Reading an antibody interface with acylphosphatase

The target is acylphosphatase from Halobacteroidaceae: MSTTSAIKAVVKGRVQGVGYRAFTHQKATKLGLRGYVRSSDGNEVEVIAEGEKESLEELVDLLETGPTRAEINEVKWEWIDATDDYIRFAIKY

The starting binder is an antibody Fv, made of heavy-chain and light-chain variable domains: VH: QVQLVQSGAEVKKPGASVKVSCKAFGYTFTSYFMHWVRQAPGQGLEWVGWIYPSDGMTNYAQKFQGRVTMTRDTSISTAYMELSRLRSDDTAVYYCARKDAFTKALDIWGQGTMVTVSS VL: DIQMTQSPSSVSASVGDRVTIACRASESIGTKVNWYQQRPGKAPQLLIYAASNLQSGVPSRFSGSGSGTDFTLTINSLQPEDFATYYCQQLLGRYATFGGGTKLEIK

In silico complex, binder last:
């Protein structure tokens, strides 16, 4: 019996206009995660992801790595309650 | 049991290349970054770079950019590090190490591969 | 690149002593510091992750502290097996940098 976990992450730094959302979408989709990535206020990107705990931990590691052109100052993330409302991982605009 | 097993010692002449292998056992090879770290005799640890085996994404320390290539073969759970245009100061033990996704630390290390570069 | 400066470069101590090793980052890295022990002729082993968390199987006489730029590893009541070289490491972003190491020698 598997339990769905969820995270919320906020990524700060030079992370807009550098392919960060496309990077996140590709990695999260390959991991079988559901949720979204979007640009948020300032120079931030927000990620909501749901799925297996180990896959979410791998996603956080990937968020801290980022694509080549990103400069990541901080990734703040936390476990949150899963909603089970997502059927895929999407880019929100 | 989780472990990393590296290829055997190599002796090379200046200008040659060396390719070190690192075979992973007991875990999902594609789910963890693999780092390469070297250590010259009597010296400290020096980070060389990493590969993400799932898709082959890499990043190298600036000092090695242009001379190092990291690859993997996911069908045999093996990472490779190739260093070209060898110099005598490339003489070192080369380690592979897994980055754990939870701790963000290098929690499993290979036994090391001694590469000796001498004329 | 973030530089990690480790001090002292060596320390002599006796079994039972308390030893503190320092590591300083050239810029703030939060708690993204790991500590490794390397015994002579062996691969490094993880001791501490995220500045203060003990890796599974590491004796409680080891502890880590710090945040920002200043970090310490403390060994309470040294044992014979603790005479080794200790390295700090940062893993912020796409790069990893090790400190120069601290060799802990028997007095």
């Amino acid at each position: 019996m598997s339990t769905t976990s969820a995270i919320k992450a906020v990524v700060k730094g030079r992370v807009q206009g550098v392919g960060y959302r496309a990077f996140t979408h590709q990695k999260a989709t390959k991991l079988g995660l559901r949720g979204y990535v979007r640009s948020s206020d300032g120079n931030e990107v927000e990620v909501i992801a749901e799925g297996e705990k180990e896959s979410l931990e791998e996603l956080v590691d990937l968020l801290e790595t980022g694509p080549t052109r990103a400069e990541i100052n901080e990734v703040k993330w936390e476990w949150i309650d899963a909603t089970d409302d997502y059927i895929r991982f999407a880019i929100k605009y | 049991q989780v472990q990393l097993v590296q290829s055997g010692a190599e002796v090379k002449k200046p200008g040659a290349s060396v390719k070190v292998s690192c075979k992973a056992f007991g875990y999902t090879f594609t789910s963890y970054f693999m780092h390469w770290v070297r250590q010259a005799p009597g010296q400290g640890l020096e980070w060389v770079g990493w590969i993400y085996p799932s898709d082959g994404m890499t990043n190298y320390a600036q000092k090695f950019q242009g001379r190092v290539t990291m690859t993997r073969d996911t069908s045999i759970s093996t990472a490779y590090m190739e260093l070209s245009r060898l110099r005598s100061d490339d003489t070192a033990v080369y380690y592979c190490a897994r980055k754990d996704a939870f701790t963000k630390a290098l929690d499993i290390w290979g036994q090391g591969t001694m590469v000796t570069v001498s004329s | 690149d973030i530089q990690m400066t480790q001090s002292p470069s060596s320390v002599s101590a006796s079994v039972g002593d308390r030893v503190t090793i320092a590591c300083r980052a050239s810029e703030s890295i939060g708690t993204k510091v790991n500590w490794y022990q390397q015994r002579p002729g062996k691969a490094p082993q993880l001791l501490i992750y995220a500045a203060s968390n003990l890796q599974s199987g590491v004796p409680s006489r080891f502890s880590g502290s710090g945040s920002g730029t200043d970090f310490t590893l403390t060994i309470n009541s040294l044992q014979p097996e603790d005479f080794a070289t200790y390295y700090c490491q940062q893993l912020l972003g796409r790069y990893a940098t090790f400190g120069g190491g601290t060799k802990l020698e028997i007095k």

The site is largely helical. It includes an acidic stretch of the target (Glu54, Glu57, Glu58, Asp61 and Glu64), the basic Lys27 and Lys30, and nonpolar residues such as Phe23 and Leu62. The heavy-chain loops cover most of this surface, while the light chain meets target Glu64, Thr65 and the loop that follows. Residues are numbered sequentially along each chain, without an antibody numbering scheme. Every structure and binding effect here is a computer prediction rather than a measurement.

Each round is compared with the baseline, the best design up to that point.

Q: What does heavy-chain K99M, in CDR-H3, do to the starting design?

A: It is predicted to weaken binding greatly. Lys99 lies against target Asp61 and forms a salt bridge with it. Methionine has a similar shape but no charge, so it probably leaves the carboxylate without a suitable partner. The variant cannot be placed reliably on the target, and lysine stays.

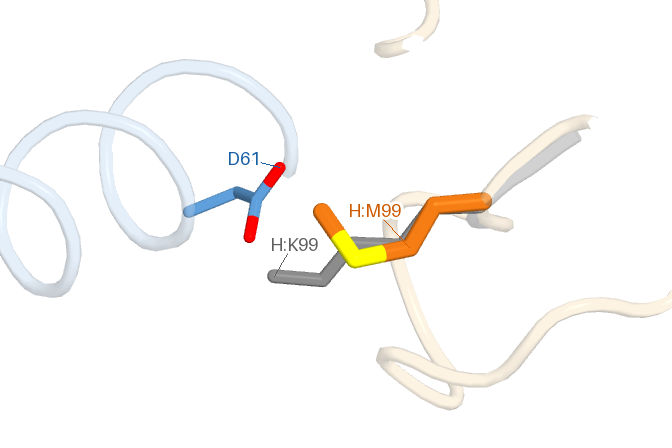
Heavy-chain K99M beside target Asp61, with the old side chain in gray, the new one in orange and the target in blue. Dashes in these pictures mark polar contacts in a single prediction; a bond that most other predictions lack is treated as absent in the text.

Q: How does heavy-chain Y52D, in CDR-H2, fare?

A: It scores far below the baseline and is dropped. Tyr52 hydrogen-bonds to target Glu58 and rests on Leu62. The variant's binding geometry is uncertain, but aspartate would remove the ring and put a negative charge near Glu58, a likely source of repulsion.

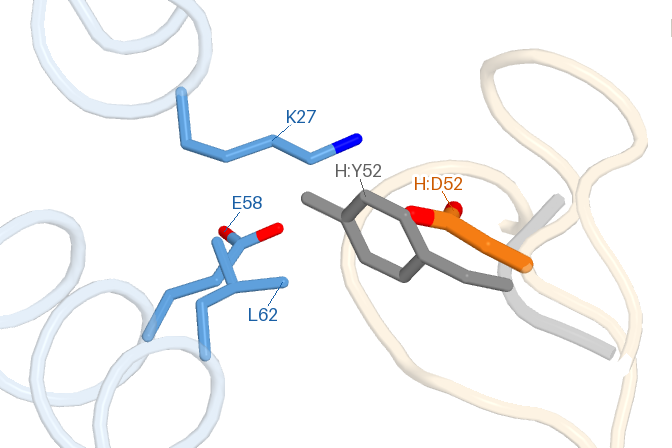
Heavy-chain Y52D overlaid on the earlier pose, with target Lys27, Glu58 and Leu62.

Q: What follows from heavy-chain S31T, in CDR-H1?

A: It is expected to reduce affinity, so serine remains. Ser31 only grazes target Glu58. Threonine adds a methyl group close to the backbone, but without a dependable model of the complex, the contacts do not explain the loss.

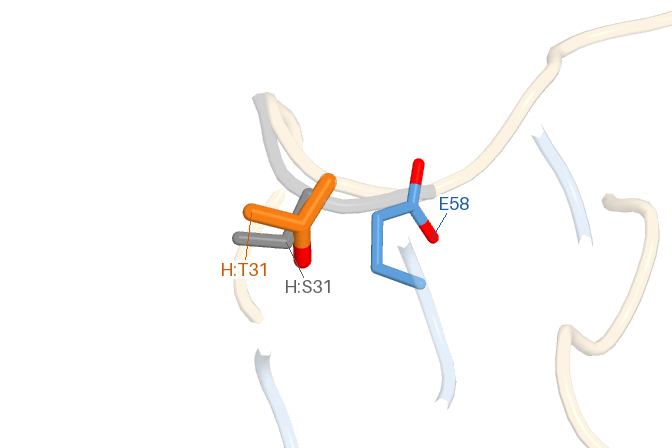
Heavy-chain S31T next to target Glu58.

Q: And heavy-chain S31Y, at the same position?

A: This scores far below the baseline and is also set aside. No trustworthy placement emerges. A large ring may be hard to accommodate where the small serine skims target Glu58.

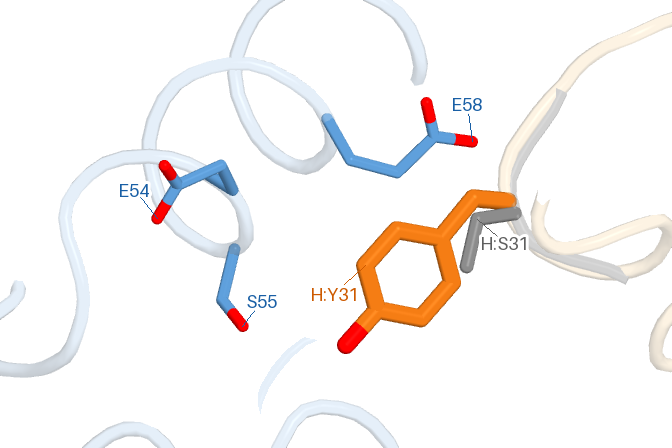
Heavy-chain S31Y with target Glu54, Ser55 and Glu58.

Q: What happens with heavy-chain K104R, in CDR-H3?

A: It is predicted to strengthen binding greatly and becomes the baseline. Lys104 merely lies against target Asp61, whereas Arg104 forms salt bridges with Asp61 and Glu64 and packs against the latter. The charge is unchanged, so the gain probably comes from arginine's broad guanidinium group, which can span acids a helical turn apart. Elsewhere, heavy-chain Ala101 gains contact with target Asp61, and heavy-chain Ser54 loses a hydrogen bond to target Lys30.

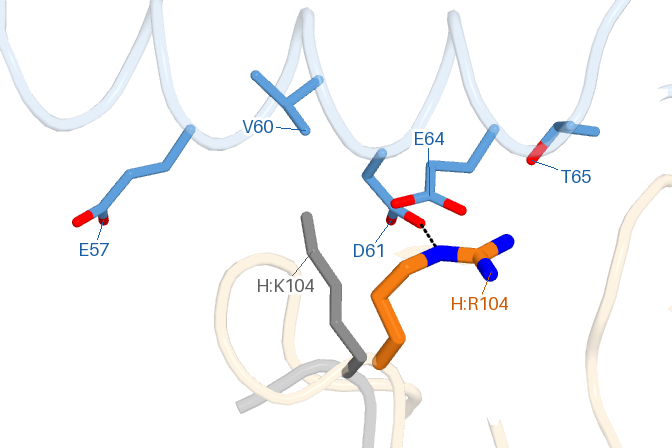
Heavy-chain K104R among target Glu57, Val60, Asp61, Glu64 and Thr65.

Q: With heavy-chain Arg104 in place, what does heavy-chain A101R do?

A: It scores about level with the baseline and is not kept. Ala101 touches target Asp61, while Arg101 leans on Glu58 without forming a salt bridge. Heavy-chain Phe102 also loses contact with target Glu57. Simply adding positive charge near acids appears not to be enough.

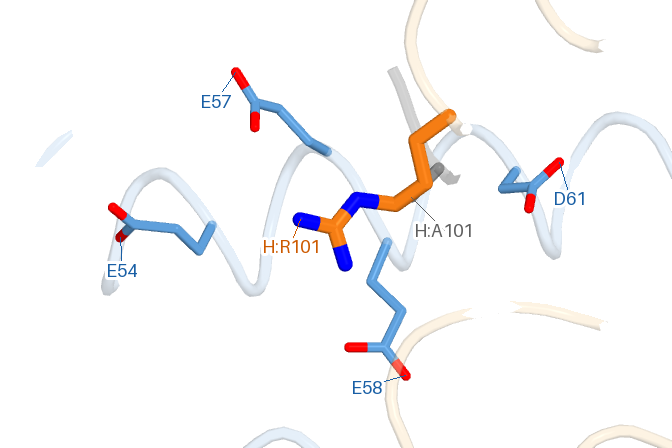
Heavy-chain A101R with target Glu54, Glu57, Glu58 and Asp61.

Q: How does heavy-chain M57W, in CDR-H2, compare?

A: It is expected to reduce affinity sharply, and methionine stays. Met57 sits against target Phe23 and Lys27. Tryptophan keeps those contacts and adds Thr65 and Gly66, while a hydrogen bond from light-chain Arg94 moves from the backbone of target Gly66 to that of Thr68. The rigid ring may disturb the neighbouring fit, though the contacts alone do not account for so large a drop.

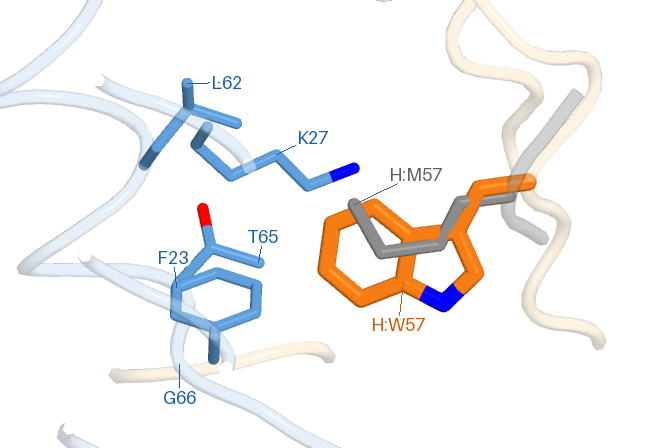
Heavy-chain M57W with target Phe23, Lys27, Leu62, Thr65 and Gly66.

Q: What comes of combining heavy-chain Y52V with light-chain G93S and R94Y?

A: The combination scores far below the baseline and is discarded. Heavy-chain Tyr52 engages target Glu58 and Leu62. In CDR-L3, Gly93 brushes target Glu64 and Thr65, while Arg94 lies along Thr65, Pro67 and Thr68, hydrogen-bonding to Thr68 and the Gly66 backbone. Replacing the tyrosine and arginine plausibly costs hydrogen bonds on both chains, but the new arrangement is unresolved and no single substitution can be blamed.

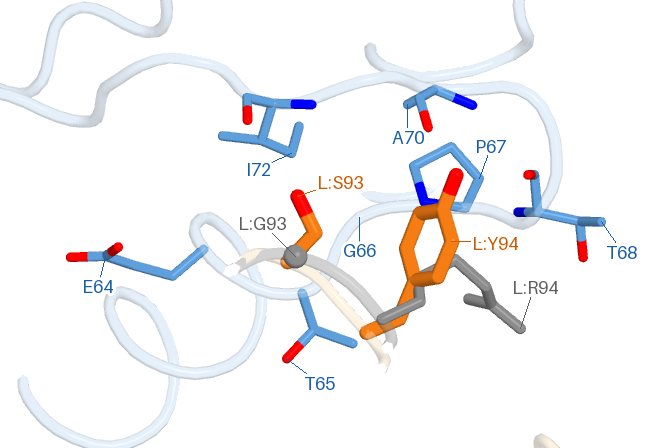
Light-chain R94Y and G93S overlaid on the earlier pose, with target Glu64 through Thr68, Ala70 and Ile72.

Q: What comes of combining heavy-chain S31R, K99Q and A101P?

A: The set scores above the baseline, and all three substitutions are carried forward. Where serine hardly reached the target, Arg31 forms salt bridges with Glu52 and Glu58 and a hydrogen bond to Ser55. Gln99 replaces the salt bridge to target Asp61 with a hydrogen bond, which methionine could not offer. Pro101 touches target Glu57 as well as Asp61, and heavy-chain Phe102 shifts from target Glu57 to Trp77. The new salt bridges are a tempting explanation, but this round cannot divide the credit.

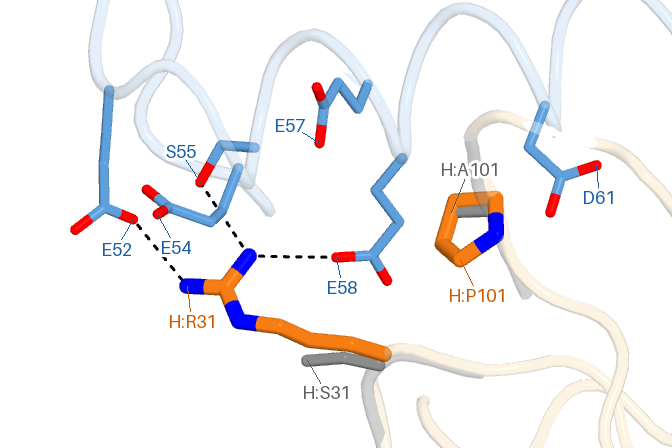
Heavy-chain S31R and A101P with target Glu52, Glu54, Ser55, Glu57, Glu58 and Asp61.

Q: How do heavy-chain R31H and D55Y fare together with light-chain G93H?

A: They are predicted to weaken binding severely, so the baseline holds. Mostly neutral histidine is unlikely to preserve the salt bridges from Arg31 to target Glu52 and Glu58, and tyrosine cannot reproduce the one from Asp55 to target Lys27. Light-chain His93 also adds bulk near target Glu64 and Thr65. Any of these could matter, and the model gives no firm geometry to judge by.

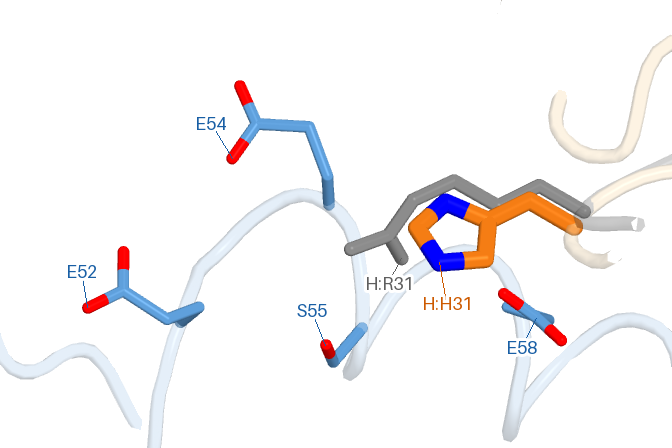
Heavy-chain R31H with target Glu52, Glu54, Ser55 and Glu58.

Q: What about heavy-chain R31S, M57Y and R104K in one round?

A: This variant scores far below the baseline and is not retained. It gives up Arg31, which pairs with target Glu52 and Glu58, and Arg104, which now engages Asp61, Glu64 and Thr65. It also puts a ring where Met57 meets target Phe23 and Lys27. Its placement is uncertain and the effects cannot be separated, although earlier rounds likewise favor arginine at 104 and methionine at 57.

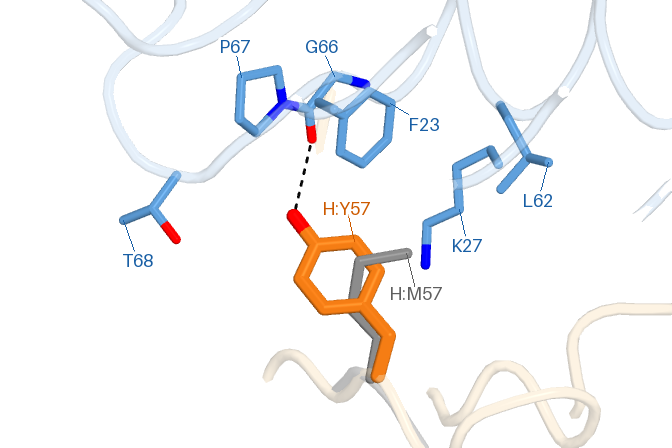
Heavy-chain M57Y with target Phe23, Lys27, Leu62 and Gly66 through Thr68.

Q: What does heavy-chain R31Y do alone?

A: It is expected to reduce affinity greatly, and arginine stays. Tyr31 still rests on target Glu58 but lacks the salt bridges to Glu52 and Glu58 and the hydrogen bond to Ser55. Heavy-chain Pro101 also loses target Glu57. This suggests that the patch rewards charge pairing over bulk. Tyrosine scored far below serine too, however, so some of the loss may be its own poor fit.

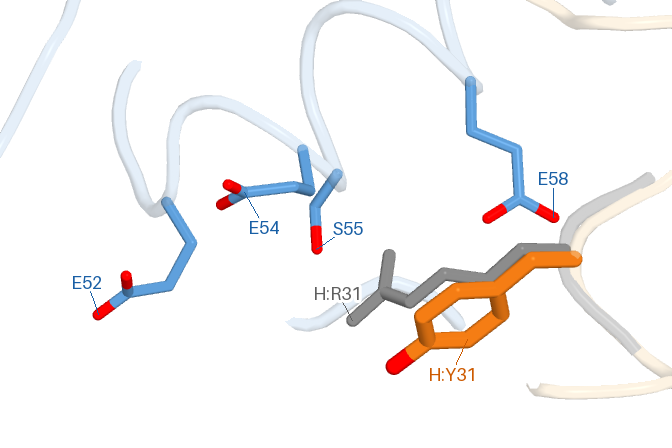
Heavy-chain R31Y beside target Glu52, Glu54, Ser55 and Glu58.

Q: Where does heavy-chain Y52N land?

A: It scores far below the baseline, which is unchanged. The complex is not modelled with confidence, but asparagine is probably too short to both hydrogen-bond to target Glu58 and cover Leu62 as tyrosine does. Because asparagine is neutral, repulsion is unlikely to be the whole explanation for the earlier aspartate result.

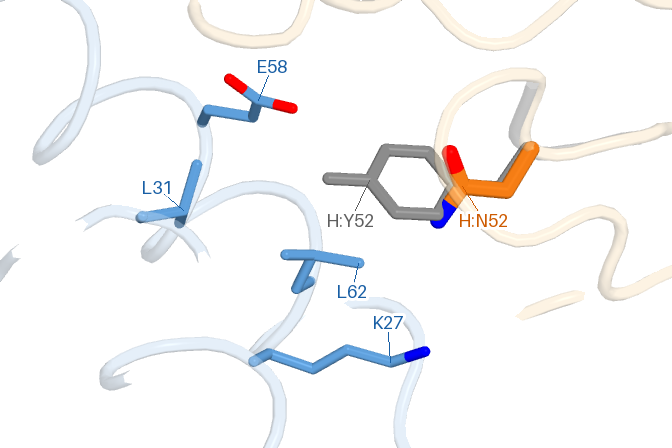
Heavy-chain Y52N overlaid on the earlier pose, with target Lys27, Leu31, Glu58 and Leu62.

Q: What is the effect of heavy-chain F102M, in CDR-H3?

A: It is expected to enhance affinity and joins the baseline. Phe102 contacts target Trp77, whereas Met102 reaches Glu57 and Val60 as well, although heavy-chain Pro101 loses its contact with Glu57. A flexible nonpolar chain may follow this surface between helix and strand more closely than a flat ring.

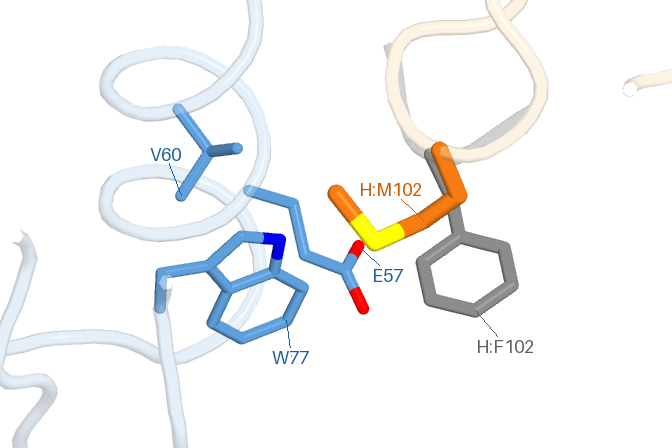
Heavy-chain F102M with target Glu57, Val60 and Trp77.

Q: How does heavy-chain S54G, in CDR-H2, turn out?

A: Predicted binding is essentially unchanged, and serine is kept. Ser54 makes a backbone hydrogen bond to target Lys30, which glycine scarcely touches. Heavy-chain Asp55 gains contact with Lys30, perhaps making up the difference.

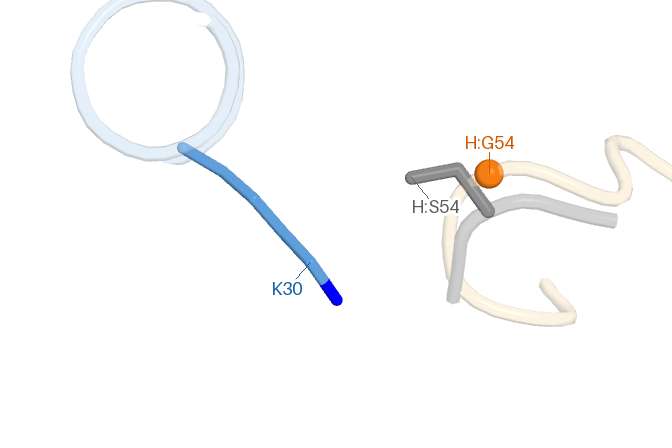
Heavy-chain S54G next to target Lys30.

The best design overall carries heavy-chain S31R, K99Q, A101P, F102M and K104R, and scores far above the start: VH: QVQLVQSGAEVKKPGASVKVSCKAFGYTFTRYFMHWVRQAPGQGLEWVGWIYPSDGMTNYAQKFQGRVTMTRDTSISTAYMELSRLRSDDTAVYYCARQDPMTRALDIWGQGTMVTVSS VL: DIQMTQSPSSVSASVGDRVTIACRASESIGTKVNWYQQRPGKAPQLLIYAASNLQSGVPSRFSGSGSGTDFTLTINSLQPEDFATYYCQQLLGRYATFGGGTKLEIK

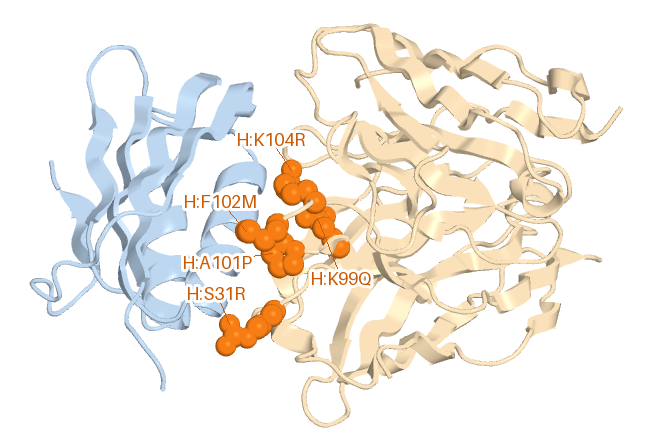
The whole final complex, with the target in pale blue, the binder in pale orange and side chains that differ from the start as orange spheres.

For this target, the predictions favor long, basic side chains placed to pair with its acids. In the confidently modelled final interface, heavy-chain Arg31 meets target Glu52, Glu54 and Glu58, and heavy-chain Arg104 engages Asp61, Glu64 and Thr65. Heavy-chain position 99 appears to need a hydrogen-bond donor for target Asp61, such as lysine or glutamine.

Around those polar contacts, the favored heavy-chain residues are Tyr52 against target Glu58 and Leu62, Met57 against Phe23 and Lys27, and Met102 against Glu57, Val60 and Trp77. Other contacts persist without being tested individually: heavy-chain Phe33 and Trp50 on target Thr65, heavy-chain Asp55 with target Lys27, light-chain Lys32 with target Glu64, and light-chain Arg94 along target Thr65 to Thr68.

Heavy-chain positions 54 and 101 tolerate the changes tried. On the same chain, the predictions argue against shortening Tyr52, putting methionine at 99, threonine or tyrosine at 31, or a bulky ring at 57, even when that ring touches more of the target.